User: The target is NA from Lawsonia intracellularis.

Target sequence: MSMAIKIIEHSPFCIVKIIDSLSIENAIAIQQELENIFVTSVTLGELVLDLSNVQNVDFSGIGGVIAALFFARAKGITVILYRPTKHIQEIMWKMQTNNLFPLILSEEELIIHALNS

Starting binder: MKDLKKMTPDELVEEFEKILKSSKLEDFQEISLKFQKVAKEVYEEKNPKLYFNVLGRLHLKMGKILDEKS

Predicted starting complex, target first:
Amino acid sequence: MSMAIKIIEHSPFCIVKIIDSLSIENAIAIQQELENIFVTSVTLGELVLDLSNVQNVDFSGIGGVIAALFFARAKGITVILYRPTKHIQEIMWKMQTNNLFPLILSEEELIIHALNS
Amino acid sequence: MKDLKKMTPDELVEEFEKILKSSKLEDFQEISLKFQKVAKEVYEEKNPKLYFNVLGRLHLKMGKILDEKS
């Protein structure tokens, strides 16, 4: 039983929230769980990955998430990151991935995005 | 110097891992961008699904190696 990821179905998009650490200890498991969720739960072609509660991260954990996000793109799913912490943004910059996925940084931006979808 | 554009996807990812493990941390961004550019040139138009799969595999490897070296 994994409580690391929470799914919120929301029109017009699916919100997936990570509520645990992203580290070398669980990077592959998180990647695989995300990929399964993307296949089974994303019905509208758009995914918002909520990173706002992720506190403990390392390069391996972020690498696993990035791999899962590219898997989503391979399935034709549009991917948006929601409220990554400054630390996550720094890791992504170091891995040269900070510009690969659009960011939404506030609830107001998310509401506006939903209205324009 | 090996010709990265002629490699299979598996060979490209393996070569990436090999080069990163033997490189200094300060070179990782340049190496990563080079390999991403090769994958884009070879795969993006012909097989976009494979292209994204390769990109995912490159980033997973880089993340693990960054942790090992830092």

Expert: All the structures and binding effects discussed here are computed predictions, not measurements.

User: Quick sanity check on the binder mutations L33K and D67N: gain, loss, or wash?

Expert: A predicted wash, so the starting design remains the template. On helix 2, Leu33 rests against the target's Gln96, which lysine only grazes. On helix 3, Asp67 hydrogen-bonds to the target's Ser60 and the backbone of Phe59 and Ser60, but sits near the like-charged Asp58. Asparagine keeps those bonds and adds one to Asp58. The two effects may offset each other.

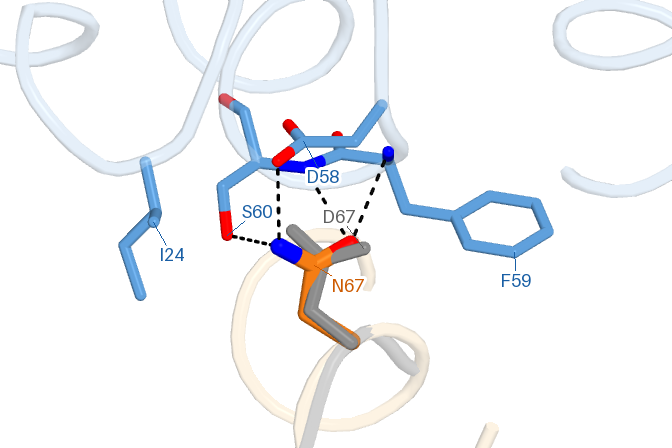
D67N beside target Asp58, Phe59 and Ser60, with the old side chain gray, the new one orange and target residues blue. The close-ups each come from a single predicted structure, whose polar contacts are dashed; only those that persist from model to model count as bonds in the text.

User: Does the Q29M, F52G variant hold on to the target more tightly?

Expert: Seemingly not; its predicted grip loosens sharply, and it has no reliable placement. In the template, Gln29 meets the target's Gln96, while Phe52 on helix 3 covers the target's Phe70, Arg73 and Ala74. Glycine removes that ring and tends to weaken helices, a plausible cause, though Q29M may contribute.

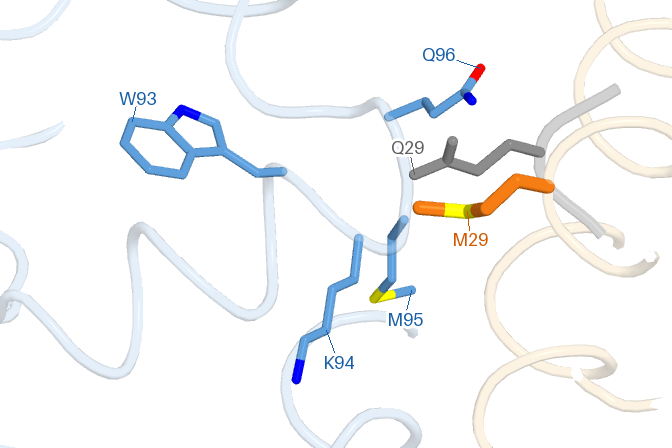
Q29M with target Trp93, Lys94, Met95 and Gln96.

User: Characterise the binding outcome of K49Y with G63I.

Expert: Heavily impaired binding is predicted, with no trustworthy pose. The template's Lys49 touches the target's Ala74, and its Gly63 skims the target's Phe59, Ser60 and Met95. A branched side chain may not fit where helix 3 passes so close, but the tyrosine's effect cannot be separated out.

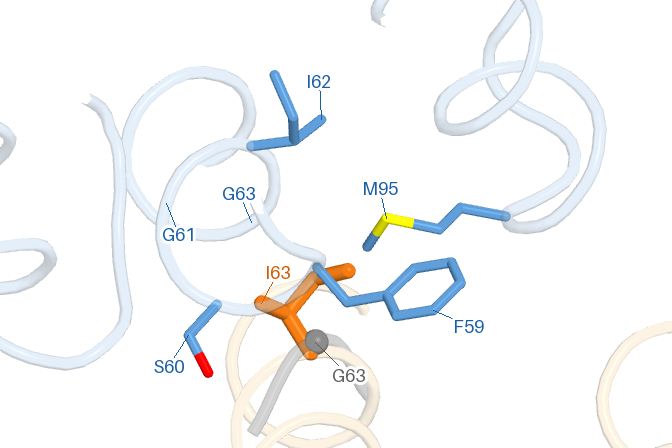
G63I laid onto the template's pose, near target Phe59, Ser60 and Met95.

User: With G63K and S70N, is binding tightened or loosened?

Expert: Greatly loosened, by the look of the prediction, which again settles on no dependable pose. The binder's Ser70, in the terminal loop, only brushes the target's Phe59 to begin with. With both isoleucine and lysine at binder position 63 appearing in large losses, a shortage of room there seems likely.

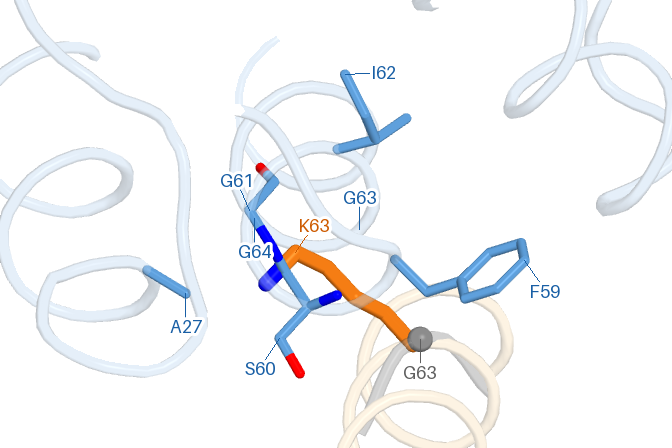
G63K laid onto the template's pose, near target Phe59, Ser60 and Gly63.

User: Is Q29N with F52Q a gain, a loss, or a wash?

Expert: A large predicted loss. Asn29 still meets the target's Gln96, although the binder's Leu33 no longer does. Gln52 keeps the target's Arg73 and Ala74 but gives up Phe70. That suggests a polar amide is a poor substitute for a ring against this aromatic surface.

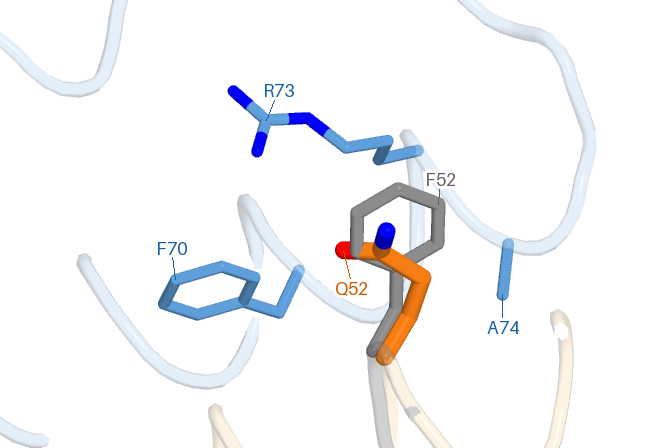
F52Q with target Phe70, Arg73 and Ala74.

User: Does the L55Y, D67I variant hold on more tightly?

Expert: Seemingly not; the modelled grip is far weaker and the pose uncertain. Leu55, on helix 3, normally lies against the target's Phe70, where tyrosine could be too bulky. Isoleucine's side chain also cannot make the hydrogen bonds that Asp67 forms with the target's Phe59 and Ser60. Either could be responsible.

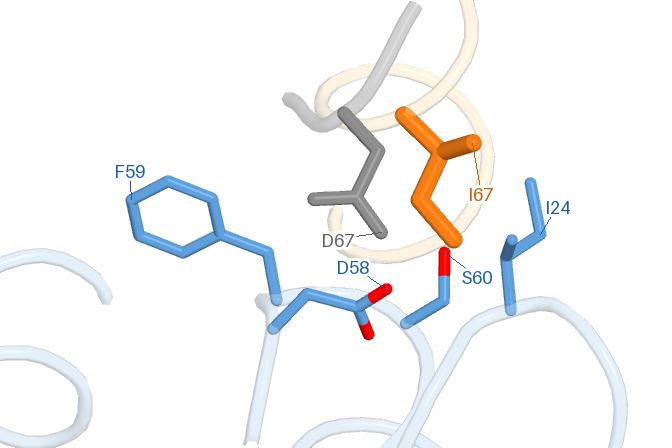
D67I laid onto the template's pose, near target Asp58, Phe59 and Ser60.

User: How would you characterise binding with F52I and D67N?

Expert: Severely impaired in the prediction, with no convincing arrangement of the two proteins. D67N was tolerated alongside L33K, so suspicion falls on F52I. Isoleucine is hydrophobic, but it lacks the broad, flat face that Phe52 presents to the target's Phe70, Arg73 and Ala74, so shape probably matters here.

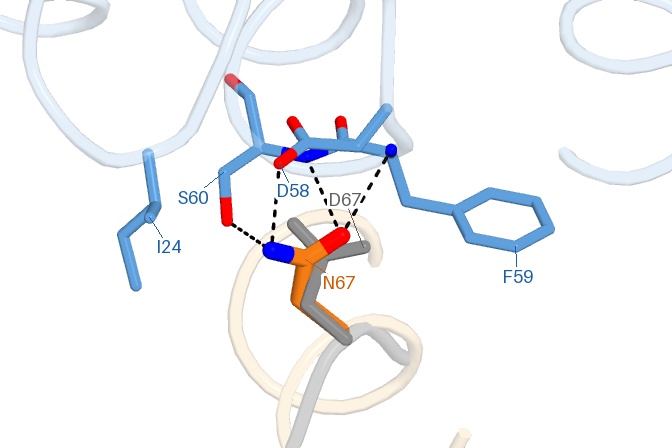
D67N with target Ile24, Asp58, Phe59 and Ser60.

User: Do M62F and D67N tighten or loosen binding?

Expert: They loosen it substantially, going by the model. On helix 3, Phe62 touches the target's Met95, just as Met62 does. Asn67 hydrogen-bonds to the target's Asp58 and the Phe59 backbone, but the bonds to Ser60 disappear. Since asparagine kept them in the first step, the rigid ring may be shifting the helix.

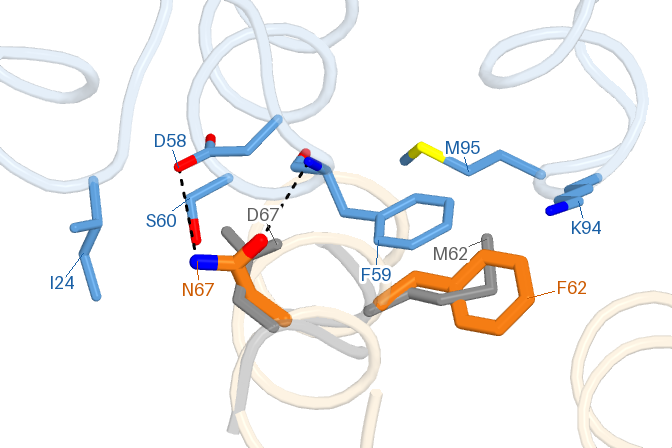
M62F and D67N with target Asp58, Phe59, Ser60 and Met95.

User: Quick check on F52Y with L66M: gain, loss, or wash?

Expert: A predicted gain, and this becomes the template. Tyr52 preserves the aromatic contact with the target's Phe70, Arg73 and Ala74. Further along helix 3, Leu66 lay against the target's Phe59, whereas the longer, more flexible methionine also reaches Lys94 and Met95. That wider coverage may help, but neither mutation is tested alone.

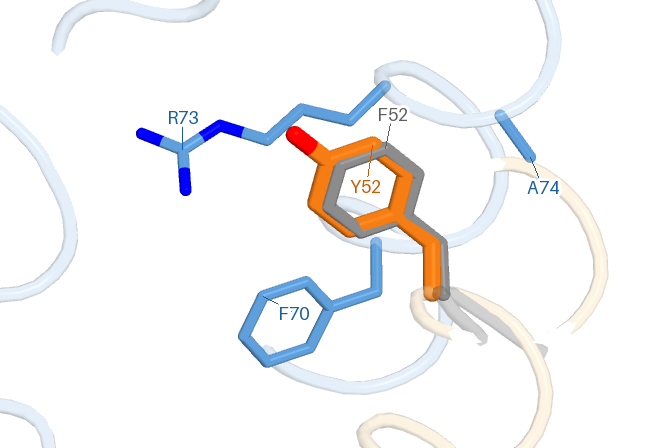
F52Y with target Phe70, Arg73 and Ala74.

User: Does adding Q36S and D67M give a firmer hold?

Expert: Seemingly not; the computed hold is much looser. Neither glutamine nor serine at binder position 36 makes a lasting contact. Met67 stays against the target's Asp58, Phe59 and Ser60 but loses aspartate's hydrogen bonds, and the binder's Met66 slips off the target's Lys94. Removing the charge repulsion apparently does not pay for those bonds.

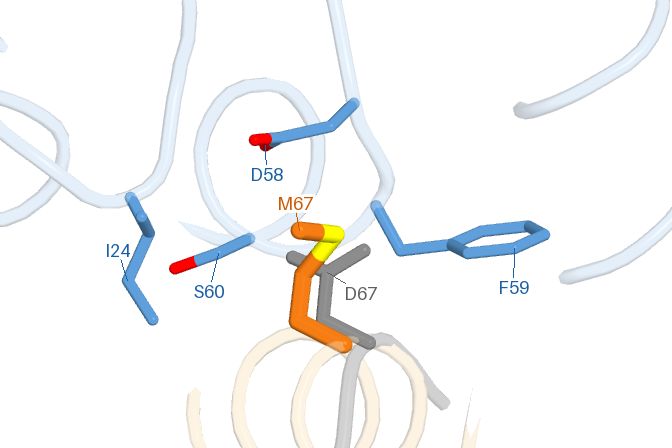
D67M with target Asp58, Phe59 and Ser60.

User: Characterise the outcome of L55P with K64R.

Expert: Impaired binding, as predicted. Lys64 on helix 3 only grazes the target's Ser60, while arginine reaches the target's Ile24. Pro55 still touches the target's Phe70, but the binder's Tyr52 loses both Phe70 and Arg73. Proline interrupts a helix's backbone hydrogen bonding, which could displace the tyrosine a turn away.

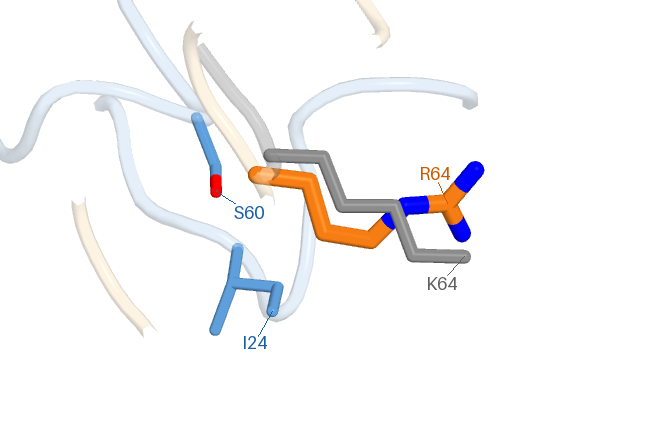
K64R with target Ile24 and Ser60.

User: With S32Y and Y52R, is binding tightened or loosened?

Expert: Loosened a great deal, the prediction suggests, and no credible pose emerges. Ser32 on helix 2 has no stable contact in the template, so tyrosine's effect there is unclear. Arginine at 52 removes the aromatic ring and would bring a positive charge toward the target's Arg73. The loss fits the other non-aromatic replacements at this position.

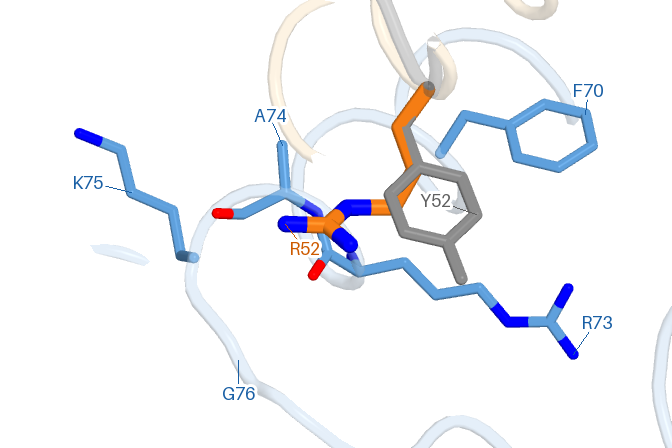
Y52R laid onto the template's pose, near target Phe70, Arg73 and Ala74.

User: Gain, loss, or wash for L55E with D67R?

Expert: A steep predicted loss. Arg67 forms a salt bridge with the target's Asp58 and reaches Ile24, while the binder's Gly63 and Ser70 gain contacts with the target's Ser60 and Phe59, respectively. However, aspartate's hydrogen bonds are gone, and Glu55 puts a charge against the target's hydrophobic Phe70 in place of leucine. Those costs presumably outweigh the new charge pairing.

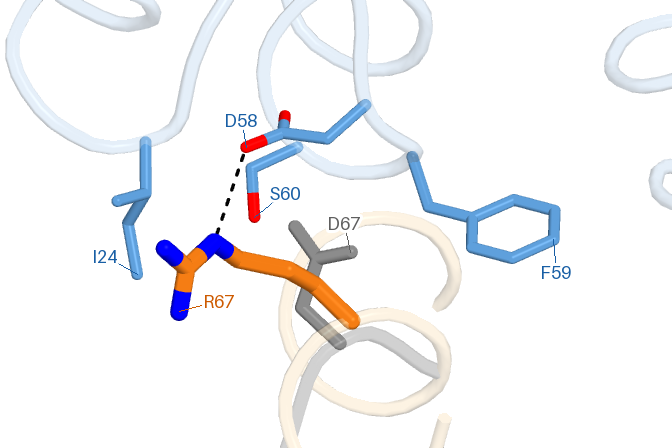
D67R with target Ile24, Asp58, Phe59 and Ser60.

User: Does the K49R, L60Y variant grip more tightly?

Expert: Seemingly not; its predicted grip stays similar, and the template is unchanged. Arg49 hydrogen-bonds to the backbone of the target's Ala74, which lysine only brushes here. Tyr60, like leucine, just skims the target's Gly63, Gly64 and Ala67. The binder's Gln29 gains the target's Trp93 and Lys94, and Ser32 bonds to the target's Met95 backbone. The contacts do not explain why these additions bring no benefit.

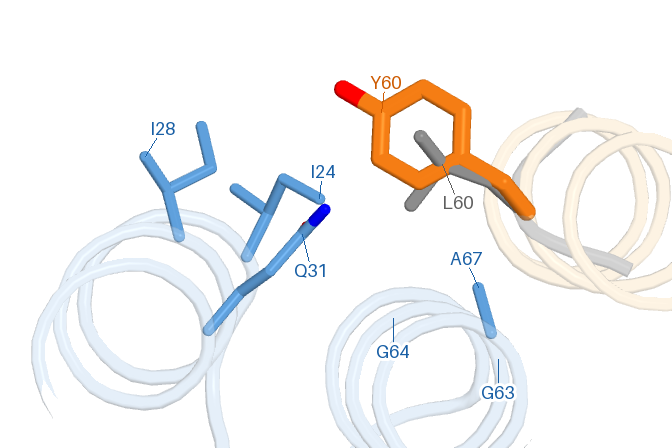
L60Y with target Ile24, Gln31, Gly63, Gly64 and Ala67.

User: Characterise the binding outcome of H59M with K64R.

Expert: Improved binding is predicted, making this the new template. His59, in the middle of helix 3, lay against the target's Ile66, Phe70 and Thr97. Methionine trades Phe70 for Met95, and its flexible, nonpolar chain plausibly suits this largely hydrophobic patch. Arg64 only grazes the target's Ile28 and Ser60.

On helix 2, Gln29 gains the target's Trp93, and Ser32 and Gln36 hydrogen-bond to the target's Met95 backbone, though the binder's Met66 lets go of Lys94 and Met95. Met59 looks the likelier contributor, but it is not tested alone.

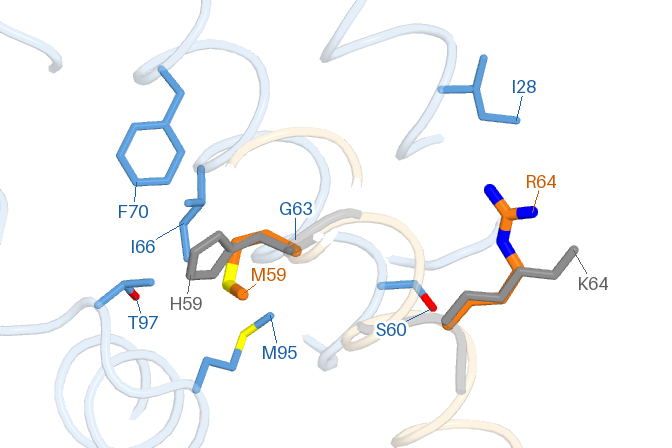
H59M and K64R with target Ile28, Ser60, Ile66, Phe70, Met95 and Thr97.

User: With K18E and L55M, is binding tightened or loosened?

Expert: Seemingly neither, according to the prediction, so the template stands. Binder position 18, on helix 1, makes no persistent target contact with either charge. Met55 lies against the target's Phe70 as leucine does, suggesting that another medium-sized hydrophobic side chain can fill this role.

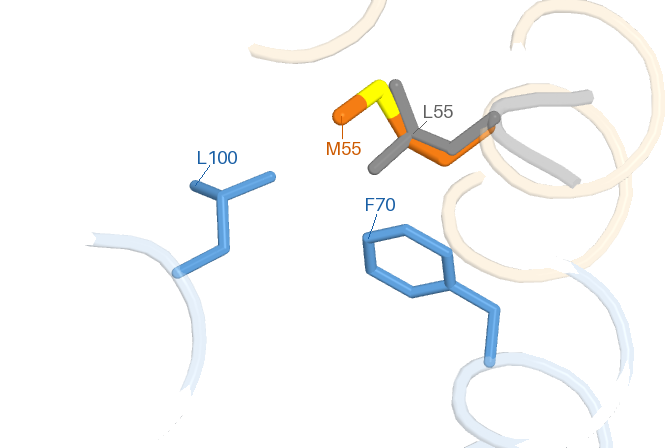
L55M with target Phe70 and Leu100.

User: Which design is best overall?

Expert: The one carrying F52Y, H59M, K64R and L66M. It is predicted to bind far better than the starting design, with a confidently modelled interface.

Its sequence: MKDLKKMTPDELVEEFEKILKSSKLEDFQEISLKFQKVAKEVYEEKNPKLYYNVLGRLMLKMGRIMDEKS

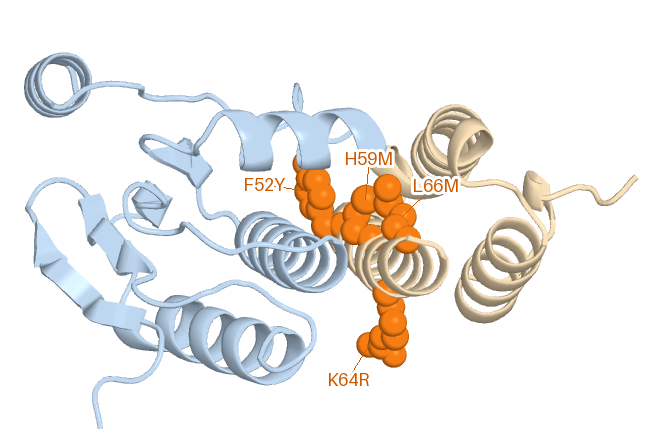
The final complex, with the target pale blue, the binder pale orange and side chains that differ from the start as orange spheres.

User: What does this target want from a binder?

Expert: The predictions favor a largely hydrophobic face on helix 3. They prefer an aromatic ring at binder position 52, over the target's Phe70, Arg73 and Ala74, and leucine or methionine at 55, against Phe70. Methionines fit at 59, by the target's Ile66, Met95 and Thr97, at 62, by Met95, and at 66, by Phe59.

Polar contacts complete the modelled interface. The binder's Gly63 lets the backbone approach and hydrogen-bond to the target's Ser60, while Asp67 bonds to the Phe59 and Ser60 backbone and the Ser60 side chain. Asparagine there is tolerated in only one pairing. On helix 2, Gln29, Ser32 and Gln36 bond to the target's backbone at Trp93, Met95 and Gln96.

Because the mutations come in pairs, the cautions are inferences. The predictions disfavor non-aromatic residues at 52, proline, glutamate or tyrosine at 55, phenylalanine at 62, bulk at 63, and hydrophobic residues or arginine at 67.